User: How can a nanobody grip a patch of greasy side chains that is ringed by charges? That is the problem on Replication factor A protein 3 from Petrosaviidae, whose sequence here may be a single domain.

Target: MDTSSPAAIVNGEILNKFVGRRVRTVVQVQRNEGGMVFGQSTDGHQLTIKSAMDIPVSHFMEVYGIAEHNQTIRAEVCTDFGPNFDAKAFDGLCKLANDKFKHLFL

Starting nanobody: ELQLVESGGGLVQAGGSLTVSCAASGFTDNSDIMHWSRQAPGKERELVATIISNAFTIYADTVKGRFTISRDNAKNTLYLQMNSLKPEDTAMYYCARIDYENLEVDYWGQGTQVTVSG

Co-folded model of the target and the binder:
């Protein structure tokens, strides 16, 4: 999968603005079911990740994929970040990347 | 006192490699957003790479595939491994810490000069 293509860095709050577009996000895994991951975005929203790999519950997973309706992402690449990840820092980065300091990241 | 101190800069030939380092001291919180930026004389500063929790990374398109950001939490040190260096990579390289609650750069280092010849 080509991860060099542009992808918007999003959290749960803004995911719905990117339906049909390629996104990068981080979720904390709550449940695995047959190629789907149900998890919580860094800002507390419930997300569904289709075509995901099985990642241990409570681990953070980076998701690179196509945003769909209903807080769902069709994964292209999933990466297991392990149990320790600074979710608040990631939310701050989302705000910086999409709002005030957009020019520093894009 | 709070400090970010860059080191490891120098003169390198085009196509070469160099690692610059940033030592952090005096910080009592665990902000996990660190980055490298660079500025050539007479140019605007540009973001080079950002890292969160030694896991989530962002790279500028101009360095993607050539540079690698990393950190060693035990040493409180941030690294930038630069490969396949080009003359246009010549710049003063700064490390920085981002305060995600106030959405601003919290601290800057003094910089380390990287000069790529050829």
């Amino acid at each position: 999968m080509d991860t060099s293509s542009p992808a918007a860095i999003v959290n749960g709050e803004i995911l719905n603005k990117f339906v049909g577009r390629r996104v990068r996000t981080v979720v904390q895994v709550q449940r695995n079911e047959g190629g789907m991951v149900f998890g919580q975005s860094t800002d507390g929203h419930q997300l569904t990740i289709k075509s995901a790999m099985d990642i241990p519950v409570s681990h953070f997973m980076e998701v690179y994929g196509i945003a769909e309706h209903n807080q769902t992402i069709r994964a292209e690449v999933c990466t297991d970040f392990g149990p320790n990840f600074d979710a608040k820092a990631f939310d701050g980065l989302c705000k910086l990347a999409n709002d005030k300091f957009k020019h520093l990241f894009l | 006192e709070l400090q970010l101190v860059e080191s490891g800069g120098g003169l390198v030939q085009a196509g070469g490699s160099l690692t610059v380092s940033c030592a952090a001291s005096g910080f009592t919180d665990n902000s996990d957003i660190m980055h490298w930026s660079r500025q050539a004389p007479g140019k605007e500063r540009e973001l080079v790479a950002t890292i969160i929790s030694n896991a989530f990374t962002i790279y500028a398109d101009t360095v993607k595939g050539r540079f690698t950001i990393s950190r060693d939490n035990a040493k409180n040190t941030l690294y930038l491994q630069m490969n396949s260096l080009k003359p246009e990579d010549t710049a003063m390289y700064y490390c920085a810490r981002i305060d995600y609650e106030n959405l601003e750069v919290d601290y800057w280092g003094q910089g380390t000069q990287v000069t790529v010849s050829g």

Advisor: It has to cover nonpolar surface spread across helix, strand and loop without stranding charged groups away from water or a partner. Every structure and binding outcome here comes from computation, not experiment. Numbering runs sequentially along each chain, not by an antibody scheme.

User: What does the first trial, Glu101→Asp in CDR3, do?

Advisor: It scores level with the start, which remains the running best. Neither acid holds a steady contact with the target, so shortening the side chain seems to cost nothing.

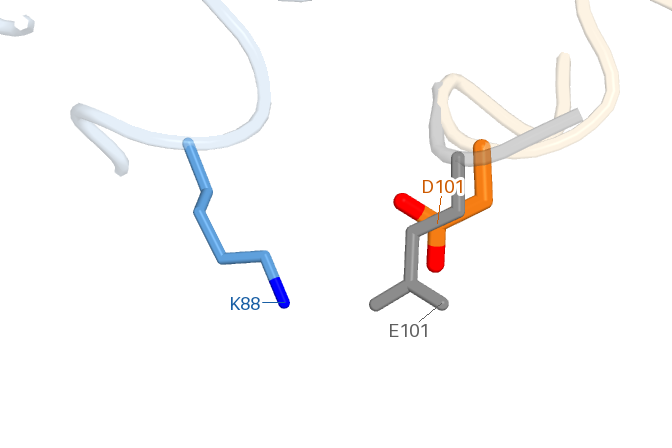
Glu101→Asp near target Lys88, with the old side chain gray, the new one orange and the target blue. Dashes in these pictures mark polar contacts in a single prediction; the text goes by what most predictions agree on, which may be fewer bonds.

User: And Asp32→Asn in CDR1?

Advisor: Predicted binding is about the same, so the change is dropped. The aspartate lies against target Asp86, a like charge, whereas neutral asparagine hydrogen-bonds to it. That looks favorable, and the contacts do not explain the lack of gain.

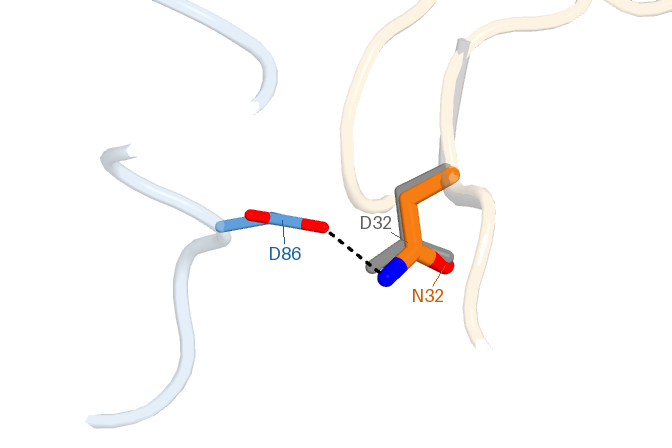
Asp32→Asn beside target Asp86.

User: What about Ile52→Val in CDR2?

Advisor: This design is predicted to bind more tightly and becomes the running best. Valine, one carbon smaller, keeps isoleucine's contacts with target Phe85, Ala89, Phe90 and Leu93, and binder Ser53 now rests against target Asp86. Less bulk may let the loop settle closer on this hydrophobic surface.

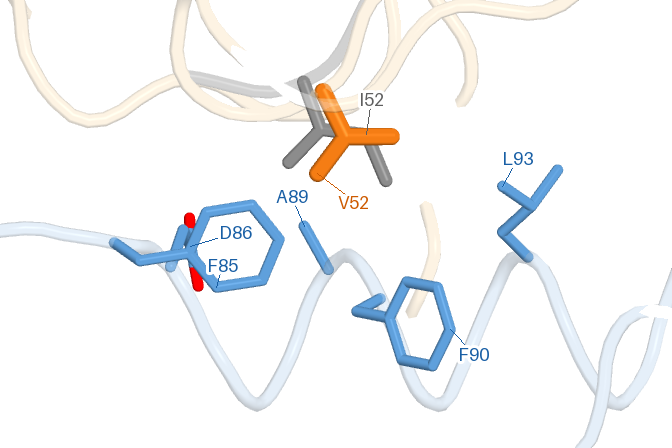
Ile52→Val among target Phe85, Ala89, Phe90 and Leu93.

User: Next door, how does Ser53→Ile fare?

Advisor: The modelled interface deteriorates sharply, and serine stays. Isoleucine still touches target Phe85 and Asp86 but lacks serine's hydrogen bond to the Asp86 backbone, and binder Val52 loses target Ala89. A side chain that branches so near the backbone may sit badly against this target loop.

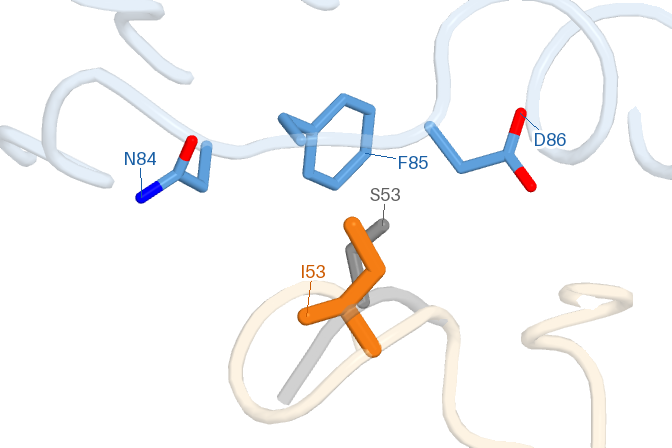
Ser53→Ile beside target Asn84, Phe85 and Asp86.

User: And Ser53→Tyr?

Advisor: Tyrosine scores above the running best and is carried forward. It also gives up the hydrogen bond, but it keeps target Phe85 and Asp86 and reaches Asn84. Its flat ring plausibly compensates by covering more of the loop.

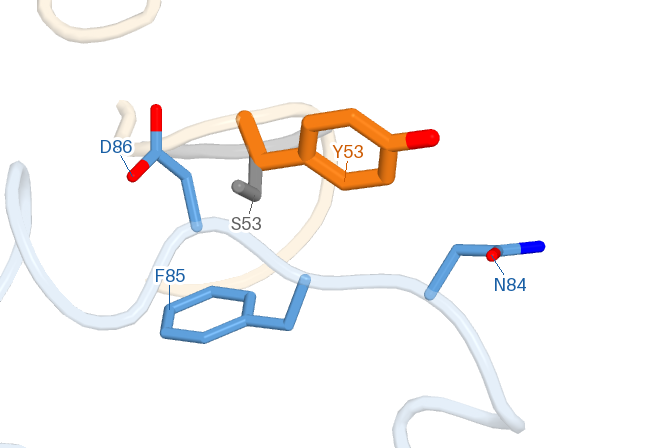
Ser53→Tyr beside target Asn84, Phe85 and Asp86.

User: What happens with Ala55→Val, also in CDR2?

Advisor: It is expected to reduce affinity greatly and is set aside. Both side chains meet target Phe81 and Phe85, but with valine here, binder Val52 loses target Phe90. The two extra methyl groups probably prop the loop away from the aromatic rings.

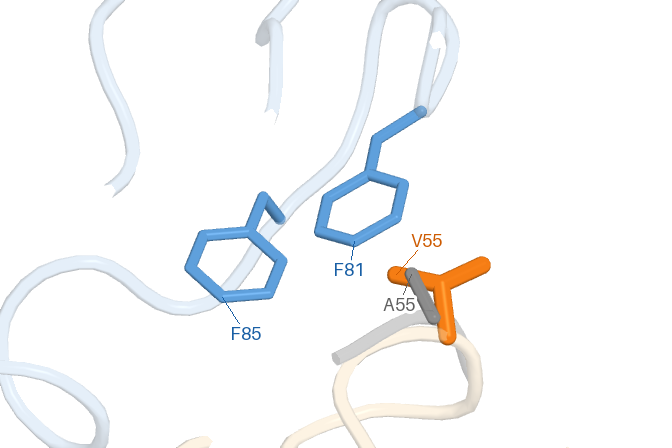
Ala55→Val against target Phe81 and Phe85.

User: How about Val52→Leu?

Advisor: Leucine is predicted to bind far more weakly, so valine remains. It meets the same hydrophobic target residues, yet binder Tyr53 and Ala55 both lose target Phe85. Leucine carries its bulk farther out, which may displace its neighbors.

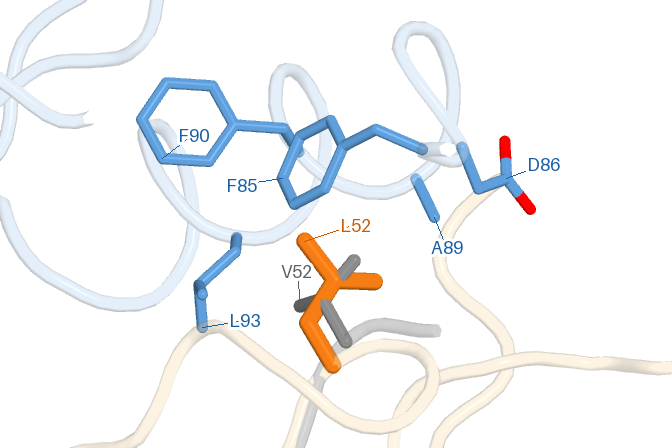
Val52→Leu among target Phe85, Ala89, Phe90 and Leu93.

User: What comes of pairing Ile58→Val in CDR2 with Tyr100→Ala in CDR3?

Advisor: The modelled interface improves, and both changes join the running best. Val58 keeps target Ile9 but lets go of Leu93, while Ala100 keeps target Ala89 but releases Lys88. Binder Glu101 now lies against that lysine and forms a salt bridge. Removing the ring may make room for the charge pair, though this trial cannot assign credit to either change.

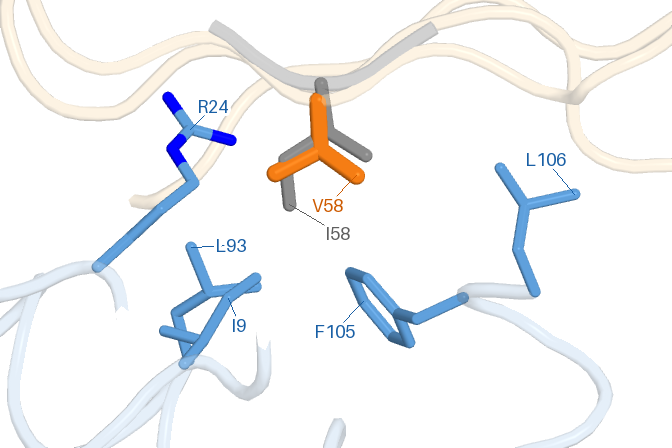
Ile58→Val with target Ile9, Arg24, Leu93 and Phe105.

User: And Ala55→Arg with Phe56→Leu, both in CDR2?

Advisor: Together they score far below the running best and are discarded. Arginine keeps alanine's partners and adds a hydrogen bond to the backbone of target Phe81. Binder Phe56 fills a pocket of target Ile9, Arg24, Val26, Glu62, Phe81, Phe85, Phe90 and Leu93, where leucine misses Ile9, Val26, Glu62 and Leu93. An underfilled pocket is a likely cost, but arginine's bulk may also hurt.

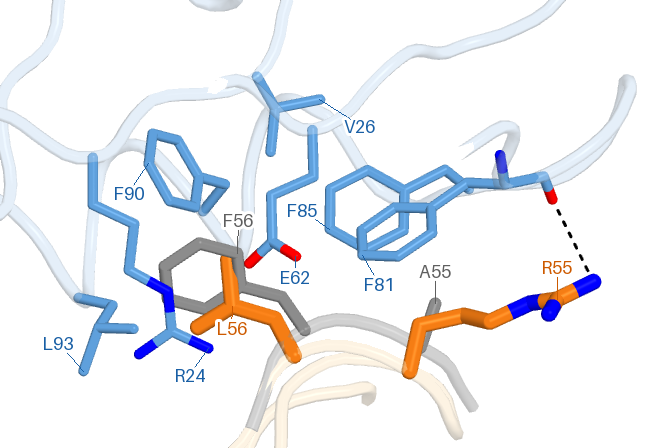
Phe56→Leu and Ala55→Arg with target Arg24, Phe81, Phe85 and Phe90.

User: What if Tyr53→Ser is combined with Glu101→Asp?

Advisor: Expected affinity hardly moves, and the running best stands. Serine loses target Asn84 but regains the hydrogen bond to the Asp86 backbone, and aspartate preserves the salt bridge to target Lys88. Binder Ser31 also hydrogen-bonds to target Asp86, and binder Ala100 touches the lysine. These gains may offset the lost ring.

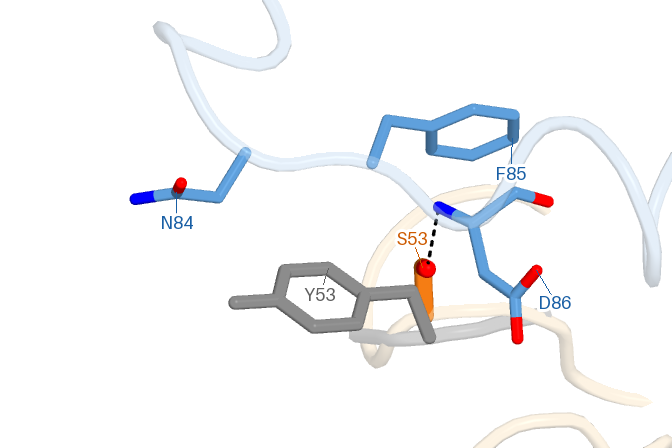
Tyr53→Ser beside target Asn84, Phe85 and Asp86.

User: How does Phe56→Val do alongside Ile98→Trp in CDR3?

Advisor: The pair is predicted to bind much more weakly and is not kept. The nanobody cannot be placed reliably, so its new contacts are unknown. Valine could leave the pocket largely empty, and tryptophan could crowd target Leu96 and Phe105, where binder Ile98 rests. Either or both may be responsible.

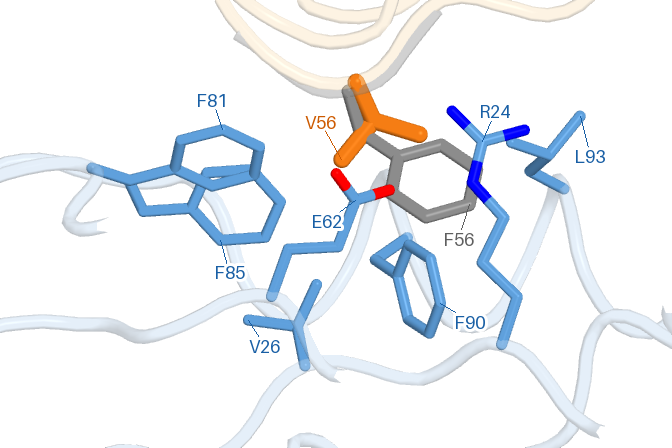
Phe56→Val with target Val26, Phe81, Phe85 and Phe90.

User: What does Thr57→Tyr in CDR2 give?

Advisor: It gives a large drop in predicted affinity, so threonine stays. The binder's backbone hydrogen bond to target Arg24 disappears, and tyrosine only grazes target Ile9 and Leu93. Binder Val52 loses target Phe85 and Phe90, and binder Ile33 loses target Leu93. New contacts form elsewhere with target Asp86 and Leu93, suggesting that the nanobody shifts into a poorer fit.

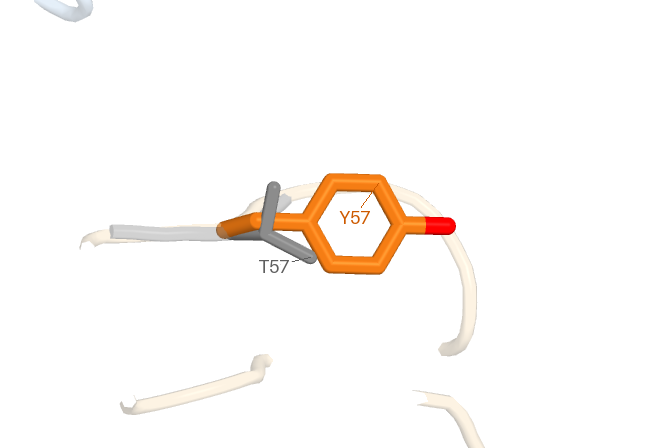
Thr57→Tyr, with the old binder laid onto the new pose.

User: And Ala55→Leu with Leu103→Met in CDR3?

Advisor: The modelled interface deteriorates, and neither is adopted. Leu55 still meets target Phe81 and Phe85, while Met103 keeps Lys95 and Leu96 on the target helix but loses Gly92. Crowding at binder position 55 would fit the earlier trials, although looser helix packing could contribute.

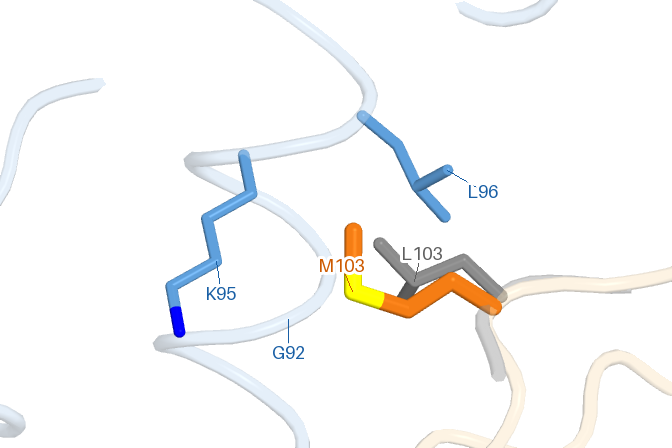
Leu103→Met along target Gly92, Lys95 and Leu96.

User: What about Tyr53→Gly?

Advisor: Glycine scores below the running best, which keeps its tyrosine. The ring's contacts with target Asn84, Phe85 and Asp86 dwindle to a faint touch on the latter two. Binder Ser31 gains a hydrogen bond to target Asp86, apparently too little to make up for lost packing and a more flexible backbone.

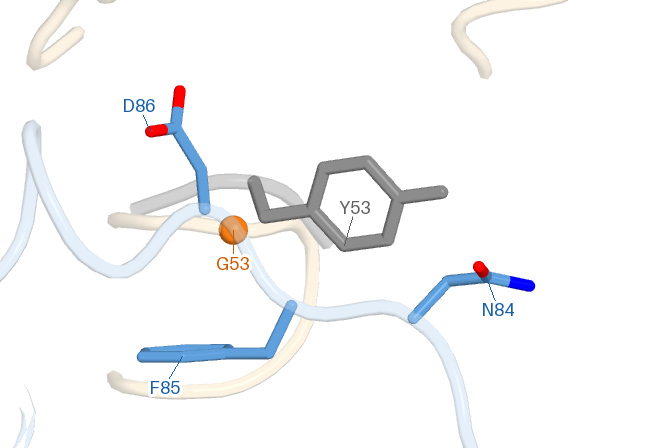
Tyr53→Gly beside target Asn84, Phe85 and Asp86.

User: How does Phe56→Tyr turn out?

Advisor: It is expected to reduce affinity severely, and phenylalanine is retained. No dependable binding arrangement emerges to compare with phenylalanine's many contacts. Since the only addition is a hydroxyl, the pocket probably lacks either the room or a well-placed polar partner for it.

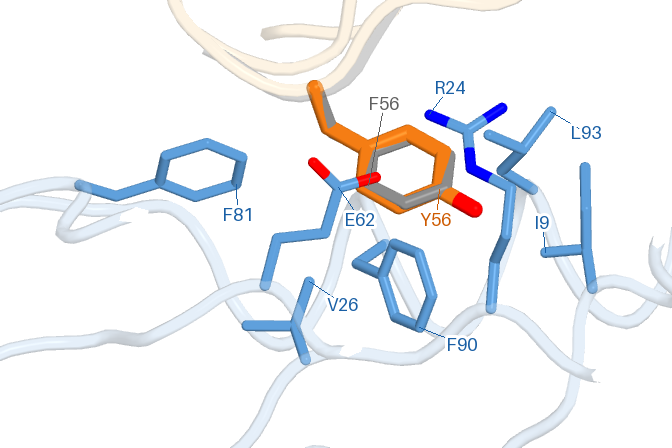
Phe56→Tyr with target Ile9, Arg24, Val26, Glu62 and Phe90.

User: And Val52→Leu together with Phe56→Glu?

Advisor: This variant scores far below the running best and is left behind. Its position on the target is too uncertain for contacts to be read. Putting a carboxylate in place of the ring, in a greasy pocket near target Glu62, should be costly, but Leu52 already does badly alone, so glutamate cannot take all the blame.

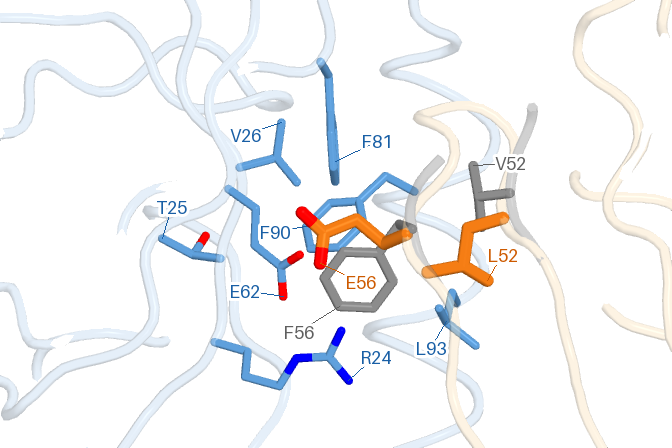
Phe56→Glu and Val52→Leu, laid onto the earlier design's pose, with target Arg24, Glu62, Phe81 and Phe90.

User: What does Thr50→Ile in CDR2 do?

Advisor: Predicted binding is essentially unchanged, and the running best stays as it is. Threonine only brushes target Leu93 and Phe105. Isoleucine makes fuller contact with Leu93, but binder Val58 loses target Ile9, so the effects may cancel.

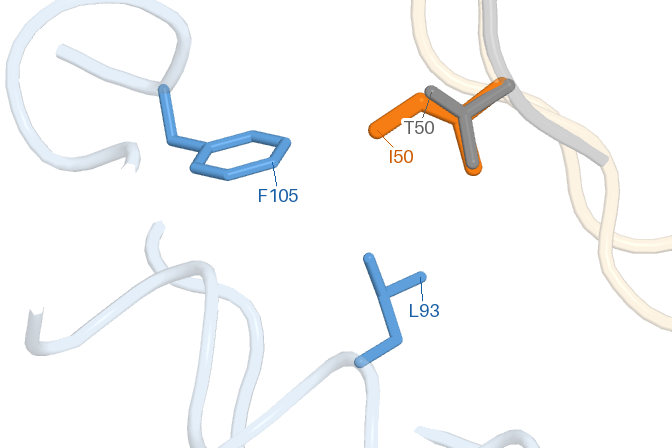
Thr50→Ile near target Leu93 and Phe105.

User: Which design is best overall?

Advisor: The one carrying Ile52→Val, Ser53→Tyr, Ile58→Val and Tyr100→Ala. It is predicted to bind far more tightly than the start, with a confidently modelled interface.

Final nanobody: ELQLVESGGGLVQAGGSLTVSCAASGFTDNSDIMHWSRQAPGKERELVATIVYNAFTVYADTVKGRFTISRDNAKNTLYLQMNSLKPEDTAMYYCARIDAENLEVDYWGQGTQVTVSG

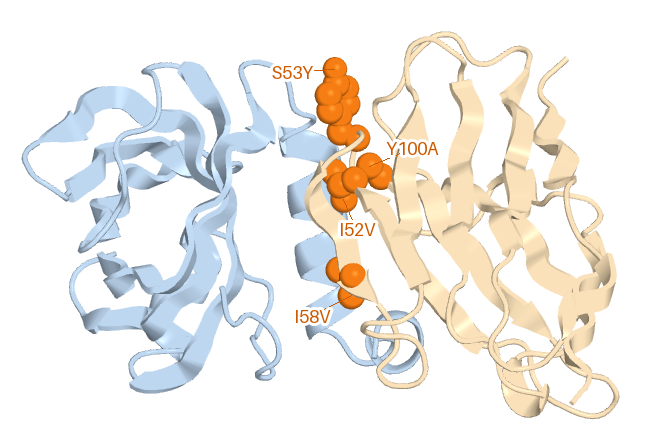
The whole final complex, with the target pale blue, the binder pale orange and side chains that differ from the start as orange spheres.

User: So what does this target want from a binder?

Advisor: The predictions favor a closely fitted CDR2, centered on binder Phe56 in the pocket between the target's strands and helix. Every design replacing it fares much worse, although only tyrosine is tried alone. Around it, they favor compact valine at 52, small alanine at 55, and Thr57 with its backbone bonded to target Arg24. Binder position 53 suits tyrosine lying along the target loop, with hydrogen-bonding serine a workable alternative.

Along the target's helices, the favored design uses hydrophobic binder residues Ile33, Leu47, Ile98 and Leu103. Binder Val58 and Ala100 are favored as a pair, accompanied by a salt bridge from binder Glu101 to target Lys88.

The predictions argue against leucine at 52, isoleucine or glycine at 53, extra bulk at 55, a smaller or more polar side chain at 56, and tyrosine at 57. On this surface, shape appears to matter more than added hydrophobic bulk.